The target is a serine protease from Pseudomonadota: MPEHNTAPKWDVALAALAEDEYGKKQVPLKLNDFRRLATEYRIRFDDIMVTLFELVRHGHWRYLDRDGNPVDLPADTLDKLYVNRRLQEVDLQDFDGGWEPLTRAAAG

The starting binder is a nanobody, numbered sequentially rather than by an antibody scheme: QLQLVESGGGLVQAGGSMRLSCAASRNIRHFLVGWHRQAPGKQRELVAKIIGSRTDYADSVKGRFTISRDNTKNTVYLQMNSLKVEDTAVYYCAAFDFASRQEYWGQGTQVTVSS

Folding the sequences together gives this model.
């Protein structure tokens, strides 16, 4: 029987990275924060942002508008941001609010 | 390529302390690094992980184990205090590189806690 070799999955690893950044800043993260993380860790910006939208869709993170109010993003939001190409920064220009993680109790 | 070498394991009495080291062959400052363990007949489990300044622990070791790193030595540590017989396992170091999406594993070091 092959030995089980459990690697952190990409989404789990990215979530941990984003949570570390949130823990340092103690305020909702902005697009520029994710751009900086992408540069520092040599990650594609679109890979971080796609994962972040999936985390929001699954209730692990939330998006706040520029006034700090939670925004209920439709499930197909990411699908509508780009078609037949990779997500680009211009596709996100209307997302000038912030992102923050939800606690395990809040997710329940 | 990255090589990870665990050291520091051995035999220790219950209630004792032990420090494991995971030496990397190159800089792992921006890697997600974790310690995992596998007891006989059980599946491998995550014990502790570190990314940037954030550390996270399995409930079974919180308050007793501390993960830390020394980037000048490319080394991650696991300090294990108040050891229990249940902590007996082979301990593995694993490192995940976001840039290449590669995961690397050490060969493991045996920790045996006797009563």
């Amino acid at each position: 029987m092959p030995e089980h070799n459990t690697a952190p999955k990409w989404d789990v690893a990215l979530a941990a990275l984003a949570e570390d950044e949130y823990g340092k800043k103690q305020v909702p993260l902005k697009l520029n924060d994710f751009r900086r993380l992408a540069t520092e860790y040599r990650i594609r910006f679109d890979d971080i942002m796609v994962t972040l939208f999936e985390l929001v869709r699954h209730g692990h993170w939330r998006y706040l508008d520029r006034d700090g109010n939670p925004v209920d993003l439709p499930a197909d939001t990411l699908d509508k941001l780009y078609v037949n190409r990779r997500l680009q920064e211009v596709d996100l220009q209307d997302f000038d609010g912030g992102w923050e993680p939800l606690t395990r109790a809040a997710a329940g | 390529q990255l090589q990870l070498v665990e050291s520091g394991g051995g035999l220790v009495q219950a209630g004792g302390s032990m420090r494991l080291s995971c030496a990397a062959s190159r800089n792992i400052r921006h890697f997600l690094v974790g310690w995992h363990r596998q007891a006989p007949g059980k599946q491998r489990e995550l014990v502790a992980k570190i990314i940037g300044s954030r550390t996270d622990y399995a409930d079974s070791v919180k308050g007793r184990f501390t993960i830390s790193r020394d980037n000048t030595k490319n080394t991650v540590y696991l300090q294990m205090n108040s050891l229990k017989v249940e902590d007996t396992a082979v301990y593995y170091c694993a490192a995940f590189d976001f840039a290449s999406r590669q995961e690397y594993w050490g060969q493991g070091t045996q920790v045996t806690v006797s009563s």

Every structure and outcome here comes from a computational prediction, not from a measurement at the bench.

Would you expect R101E, in the binder's CDR3 loop, to loosen its hold on the target? Yes, the predicted hold is far looser. In the starting design, R101 lies against the target's W10 and forms a salt bridge with its D47. With glutamate, the binder cannot be placed reliably, plausibly because a negative charge now faces another negative charge. The starting design remains the incumbent, the best so far.

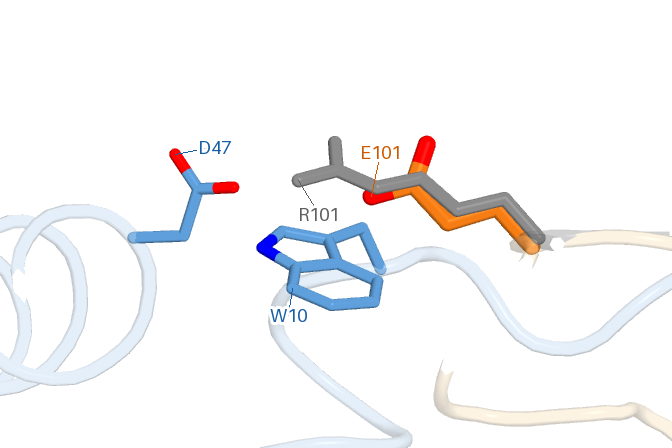
R101E laid onto the earlier design's pose, with the old side chain in gray, the new one in orange and target residues W10 and D47 in blue. Only one of the repeated predictions is pictured each time, with dashes for its possible hydrogen bonds; the text goes by what most predictions agree on, which may be fewer bonds.

What consequence does G52H, in CDR2, have for binding? Predicted binding becomes weaker. The binder's G52 only grazes the target's D20, and the histidine design has no dependable docked position. Glycine has no side chain and permits unusual backbone angles, so a ring may crowd the site or strain the loop.

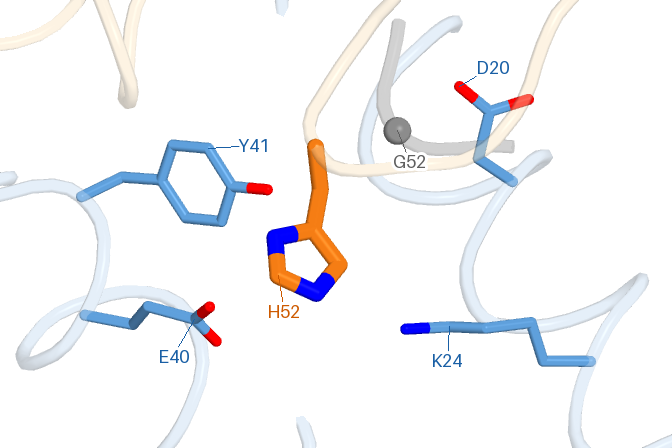
G52H with target residues D20, K24, E40 and Y41.

Can you tell whether R101T damages the interface? Yes, computed binding suffers badly. Threonine is short and neutral, and the binder no longer settles convincingly on the target. Since this replacement brings no charge to repel the target's D47, simply losing arginine's interactions appears to be enough.

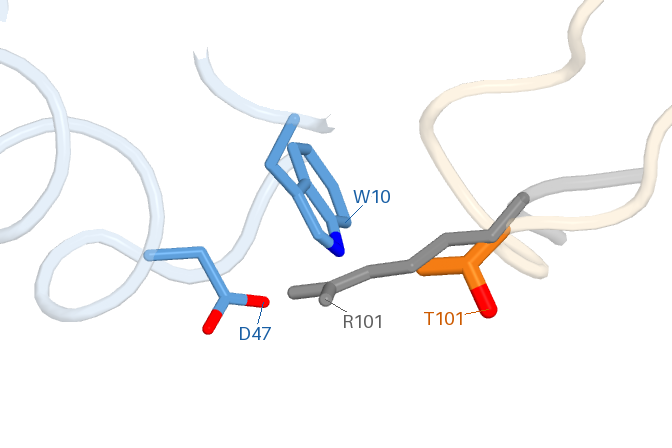
R101T beside the target's W10 and D47.

Is the R101I design likely to gain or lose affinity? It is predicted to lose a great deal. Isoleucine could in principle offer a hydrophobic surface to the target's W10, but it cannot pair with D47, and no trustworthy arrangement of the complex emerges.

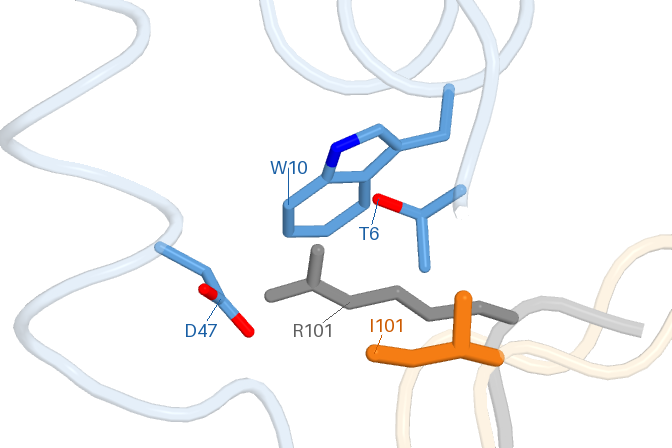
R101I with T6, W10 and D47 of the target.

What's S53K, in CDR2, likely to do to binding? Likely nothing, according to the prediction. The binder's S53 hydrogen-bonds to the target's D20 through both backbone and side chain, while lysine keeps only the backbone bond. Elsewhere, binder E103 picks up a contact with target P8, and binder W105 loses one with target T6. The serine hydroxyl looks dispensable, but the incumbent stays.

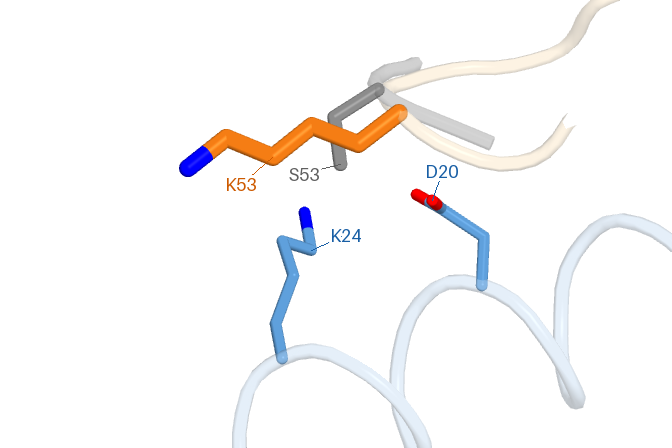
S53K near target residues D20 and K24.

Should R101V loosen the binder's grip? Yes, the modelled grip loosens sharply, and the binder's placement becomes uncertain. Valine is uncharged and branches close to the backbone, so it probably offers neither arginine's reach along the target's W10 nor its attraction to D47.

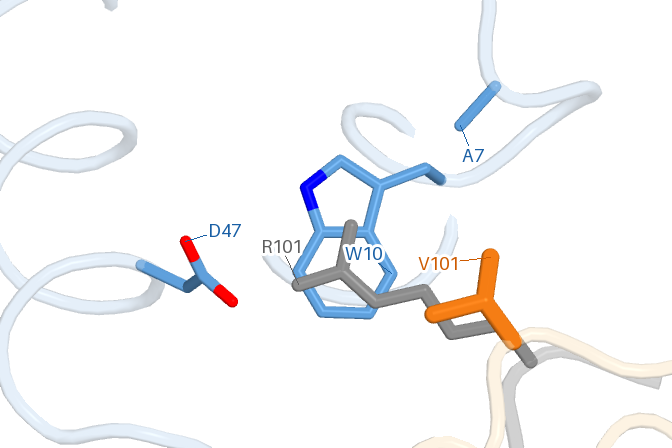
R101V with the target's A7, W10 and D47.

How does R101N affect binding? It becomes much weaker in the prediction, with no reliable bound structure to inspect. Asparagine can donate hydrogen bonds, but its short, neutral amide seems a poor stand-in for the long, charged side chain that meets the target's D47.

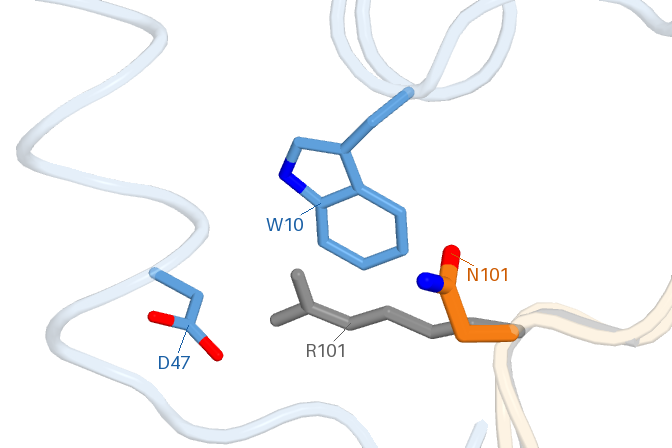
R101N laid onto the earlier design's pose, beside target residues W10 and D47.

Does R54K, in CDR2, damage the interface? No, it is predicted to benefit binding. The binder's R54 rests against the target's E19 and D20, with a salt bridge to E19 and a backbone hydrogen bond to D20. Lysine preserves all of this and also meets the target's A16. Its slimmer tip may fit more closely against this helix while supplying the same positive charge. The R54K design becomes the incumbent, and the replacement is carried forward.

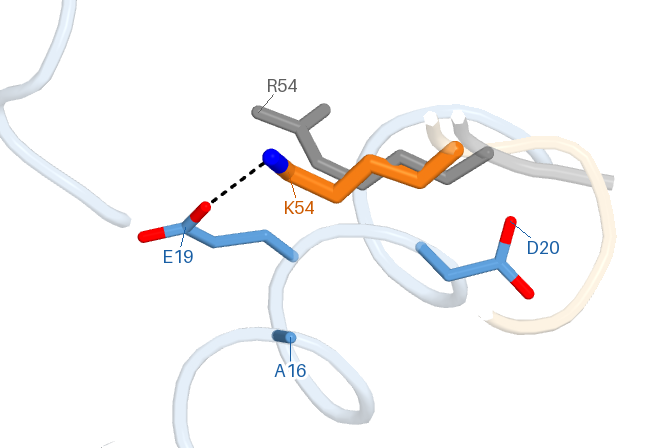
R54K with target residues A16, E19 and D20.

Would you judge R101F likely to gain or lose affinity? The computed result is a large loss. An aromatic ring might seem a natural partner for the target's W10, yet this design finds no convincing position on the target. Whatever packing phenylalanine offers, it apparently cannot make up for the salt bridge to D47.

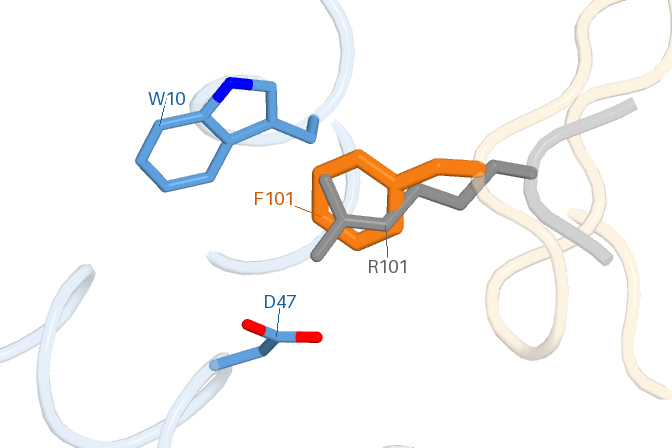
R101F alongside W10 and D47 of the target.

What is L32F, in CDR1, likely to do to binding? It is expected to diminish it. In the incumbent, L32 contacts the target's A13, and phenylalanine touches both A13 and P8. The contacts don't explain the decline, though the rigid, larger ring may be an awkward fit. Touching more of the target does not automatically make a better design.

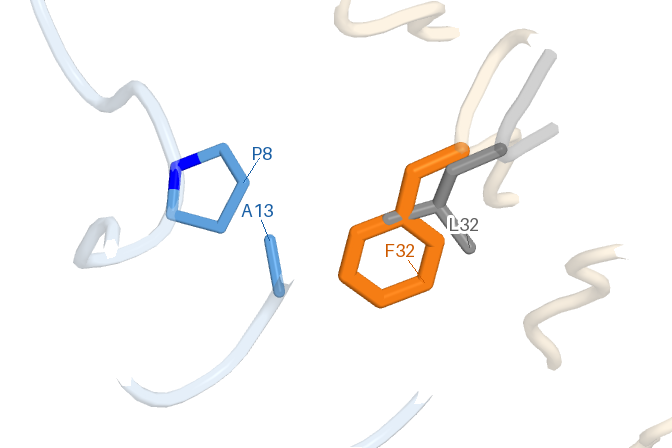
L32F next to the target's P8 and A13.

Would you expect R101Y to loosen the hold on the target? Yes, the predicted hold slackens greatly, leaving the docking unresolved. Tyrosine combines a ring that could meet the target's W10 with a hydroxyl that could bond to D47. It still lacks a positive charge, which again points to the salt bridge as important.

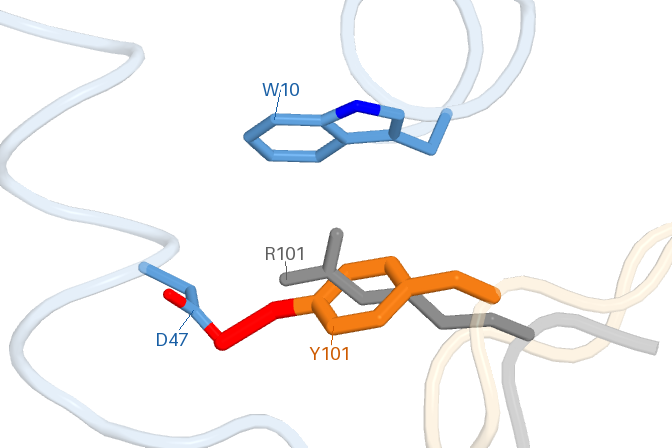
R101Y with target residues W10 and D47.

What follows for binding from G52Y? Modelled binding becomes far weaker. Glycine's faint contact with the target's D20 gives way to a complex that cannot be modelled with confidence. Tyrosine is bigger than histidine and the setback is larger, consistent with limited room at this point in CDR2.

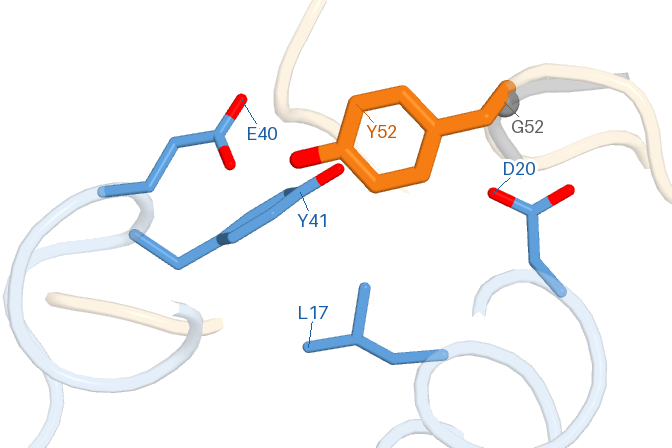
G52Y laid onto the earlier design's pose, with target residues L17, D20, E40 and Y41.

Can you say whether R101L harms the interface? Yes, binding is predicted to suffer heavily, and the binder has no well-defined seat on the target. Leucine can mimic part of arginine's hydrocarbon stem, but presumably that is of little use without the charged tip for the target's D47.

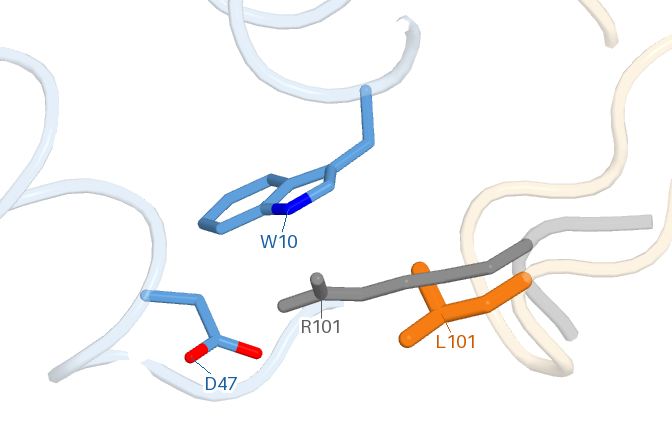
R101L beside the target's W10 and D47.

Is H30K, in CDR1, likely to raise or lower affinity? Likely neither, as predicted affinity holds about level. The incumbent's H30 sits against the target's E40 and Y41 and hydrogen-bonds to E40. Lysine keeps both neighbours and exchanges the hydrogen bond for a salt bridge. The trade appears roughly even, and the incumbent keeps its histidine.

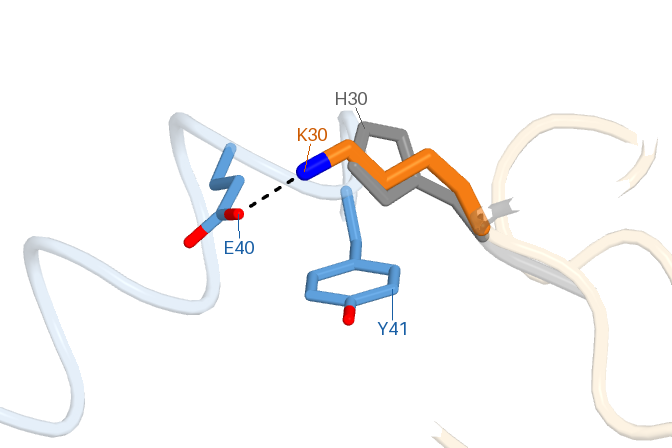
H30K with target residues E40 and Y41.

What's G52A likely to do to binding? The prediction has it diminishing. Where glycine brushes the target's D20, alanine also brushes K24 and Y41, without making a substantial contact with any of them. That even a methyl group carries a cost suggests the loop needs glycine's small size, its backbone freedom, or both.

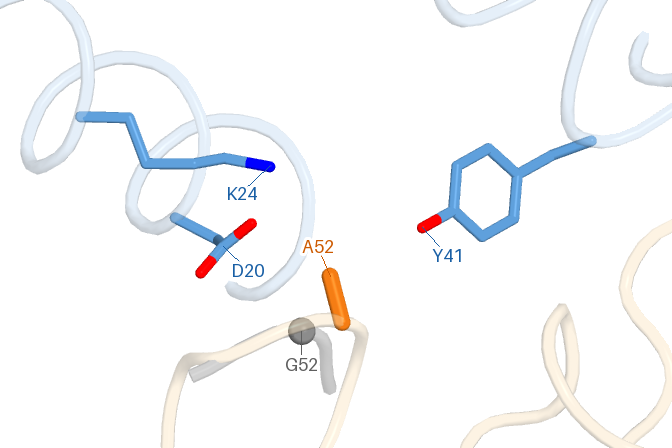
G52A among the target's D20, K24 and Y41.

Would H30G loosen the binder's hold? Yes, the computed hold is much looser, and the bound arrangement is in doubt. Glycine removes the side chain that meets the target's E40 and Y41, and may also make CDR1 floppier. Lysine retains those contacts and is tolerated on this same incumbent, so the position seems to need a side chain that reaches them.

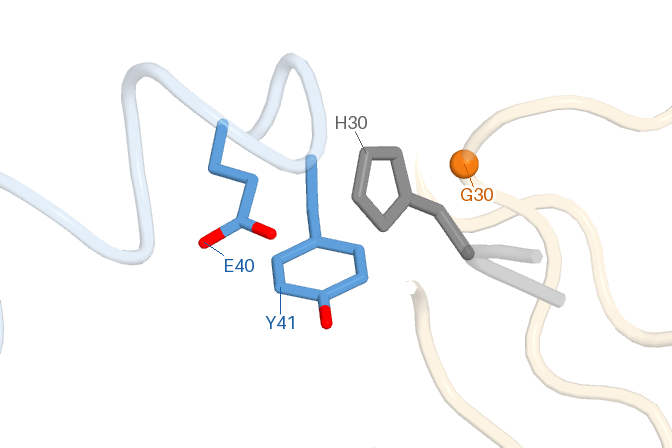
H30G near E40 and Y41 of the target.

What consequence does S53E have for binding? Predicted binding becomes stronger. Glutamate gives up serine's side-chain hydrogen bond to the target's D20, keeps the backbone bond, and now lies against the target's K24. The binder's F96 also gains a contact with target A7. A negative side chain may suit the positive K24 better than serine or lysine does, although no salt bridge is modelled. This design, carrying S53E and R54K, becomes the incumbent.

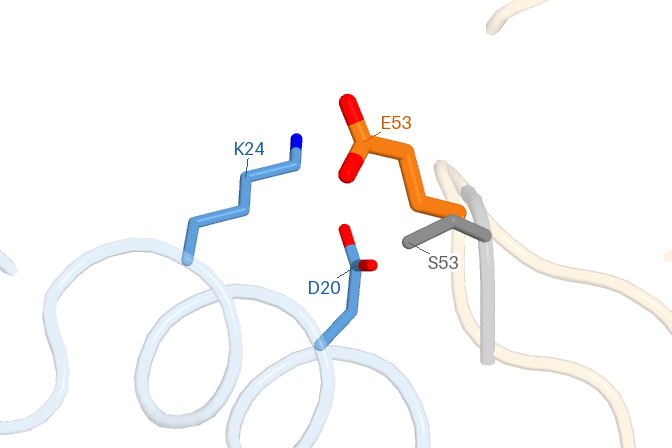
S53E with target residues D20 and K24.

Does H30K damage the interface when made on this new incumbent? Yes, modelled binding suffers. Locally the exchange looks as it did before: lysine contacts the target's E40 and Y41, with a salt bridge to E40 in place of histidine's hydrogen bond. This time, however, binder I51 loses contact with target Y41, and binder D56 comes close to target E19, another negative residue. A small shift of the binder may be responsible, and it shows that a replacement can be neutral in one background and costly in another. H30 stays.

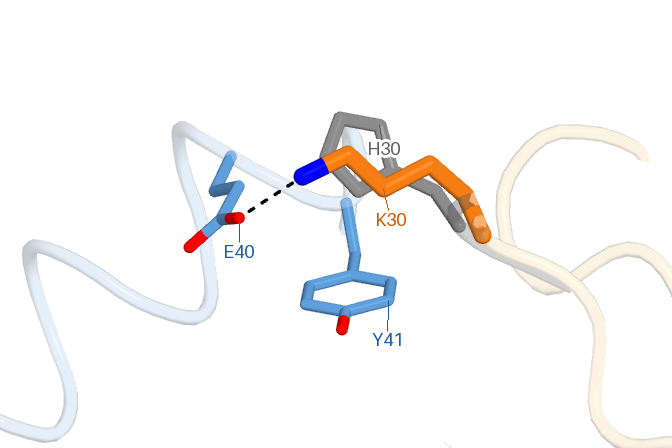
H30K beside the target's E40 and Y41.

The best design overall carries S53E and R54K: QLQLVESGGGLVQAGGSMRLSCAASRNIRHFLVGWHRQAPGKQRELVAKIIGEKTDYADSVKGRFTISRDNTKNTVYLQMNSLKVEDTAVYYCAAFDFASRQEYWGQGTQVTVSS

It ranks far above the starting design, and its interface is predicted with moderate confidence.

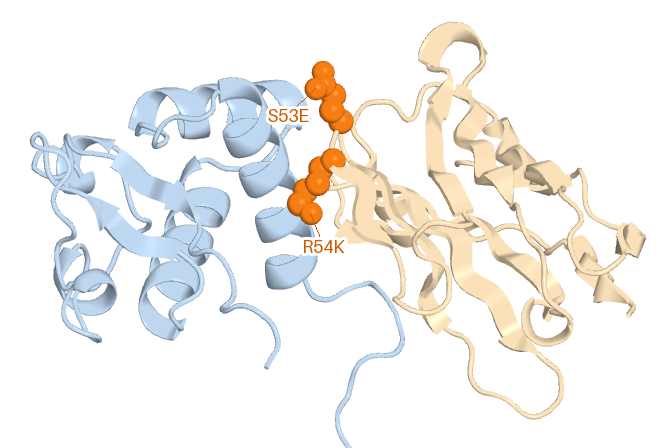
The whole final complex, with the target in pale blue, the binder in pale orange and the side chains that differ from the start as orange spheres.

So what does this target want from a binder? Most consistently, the predictions favor arginine at binder position 101, lying against the target's W10 and pairing with D47. Acidic, neutral polar, aliphatic and aromatic replacements all fare far worse. In the best design, binder F96, F98 and I51 together cover a largely hydrophobic target surface that includes W10, A13, L17 and Y41, though no replacement tests those positions.

In CDR2, the predictions favor glycine at 52, glutamate at 53 next to the target's K24, and lysine at 54 against its A16, E19 and D20, with backbone hydrogen bonds from 53 and 54 to D20. In CDR1, they favor histidine at 30 for the target's E40 and Y41, where lysine at best breaks even, and leucine at 32 over the target's A13. The changes they advise against are removing the positive charge at 101, adding a side chain at 52, stripping the one at 30, and enlarging 32 to phenylalanine.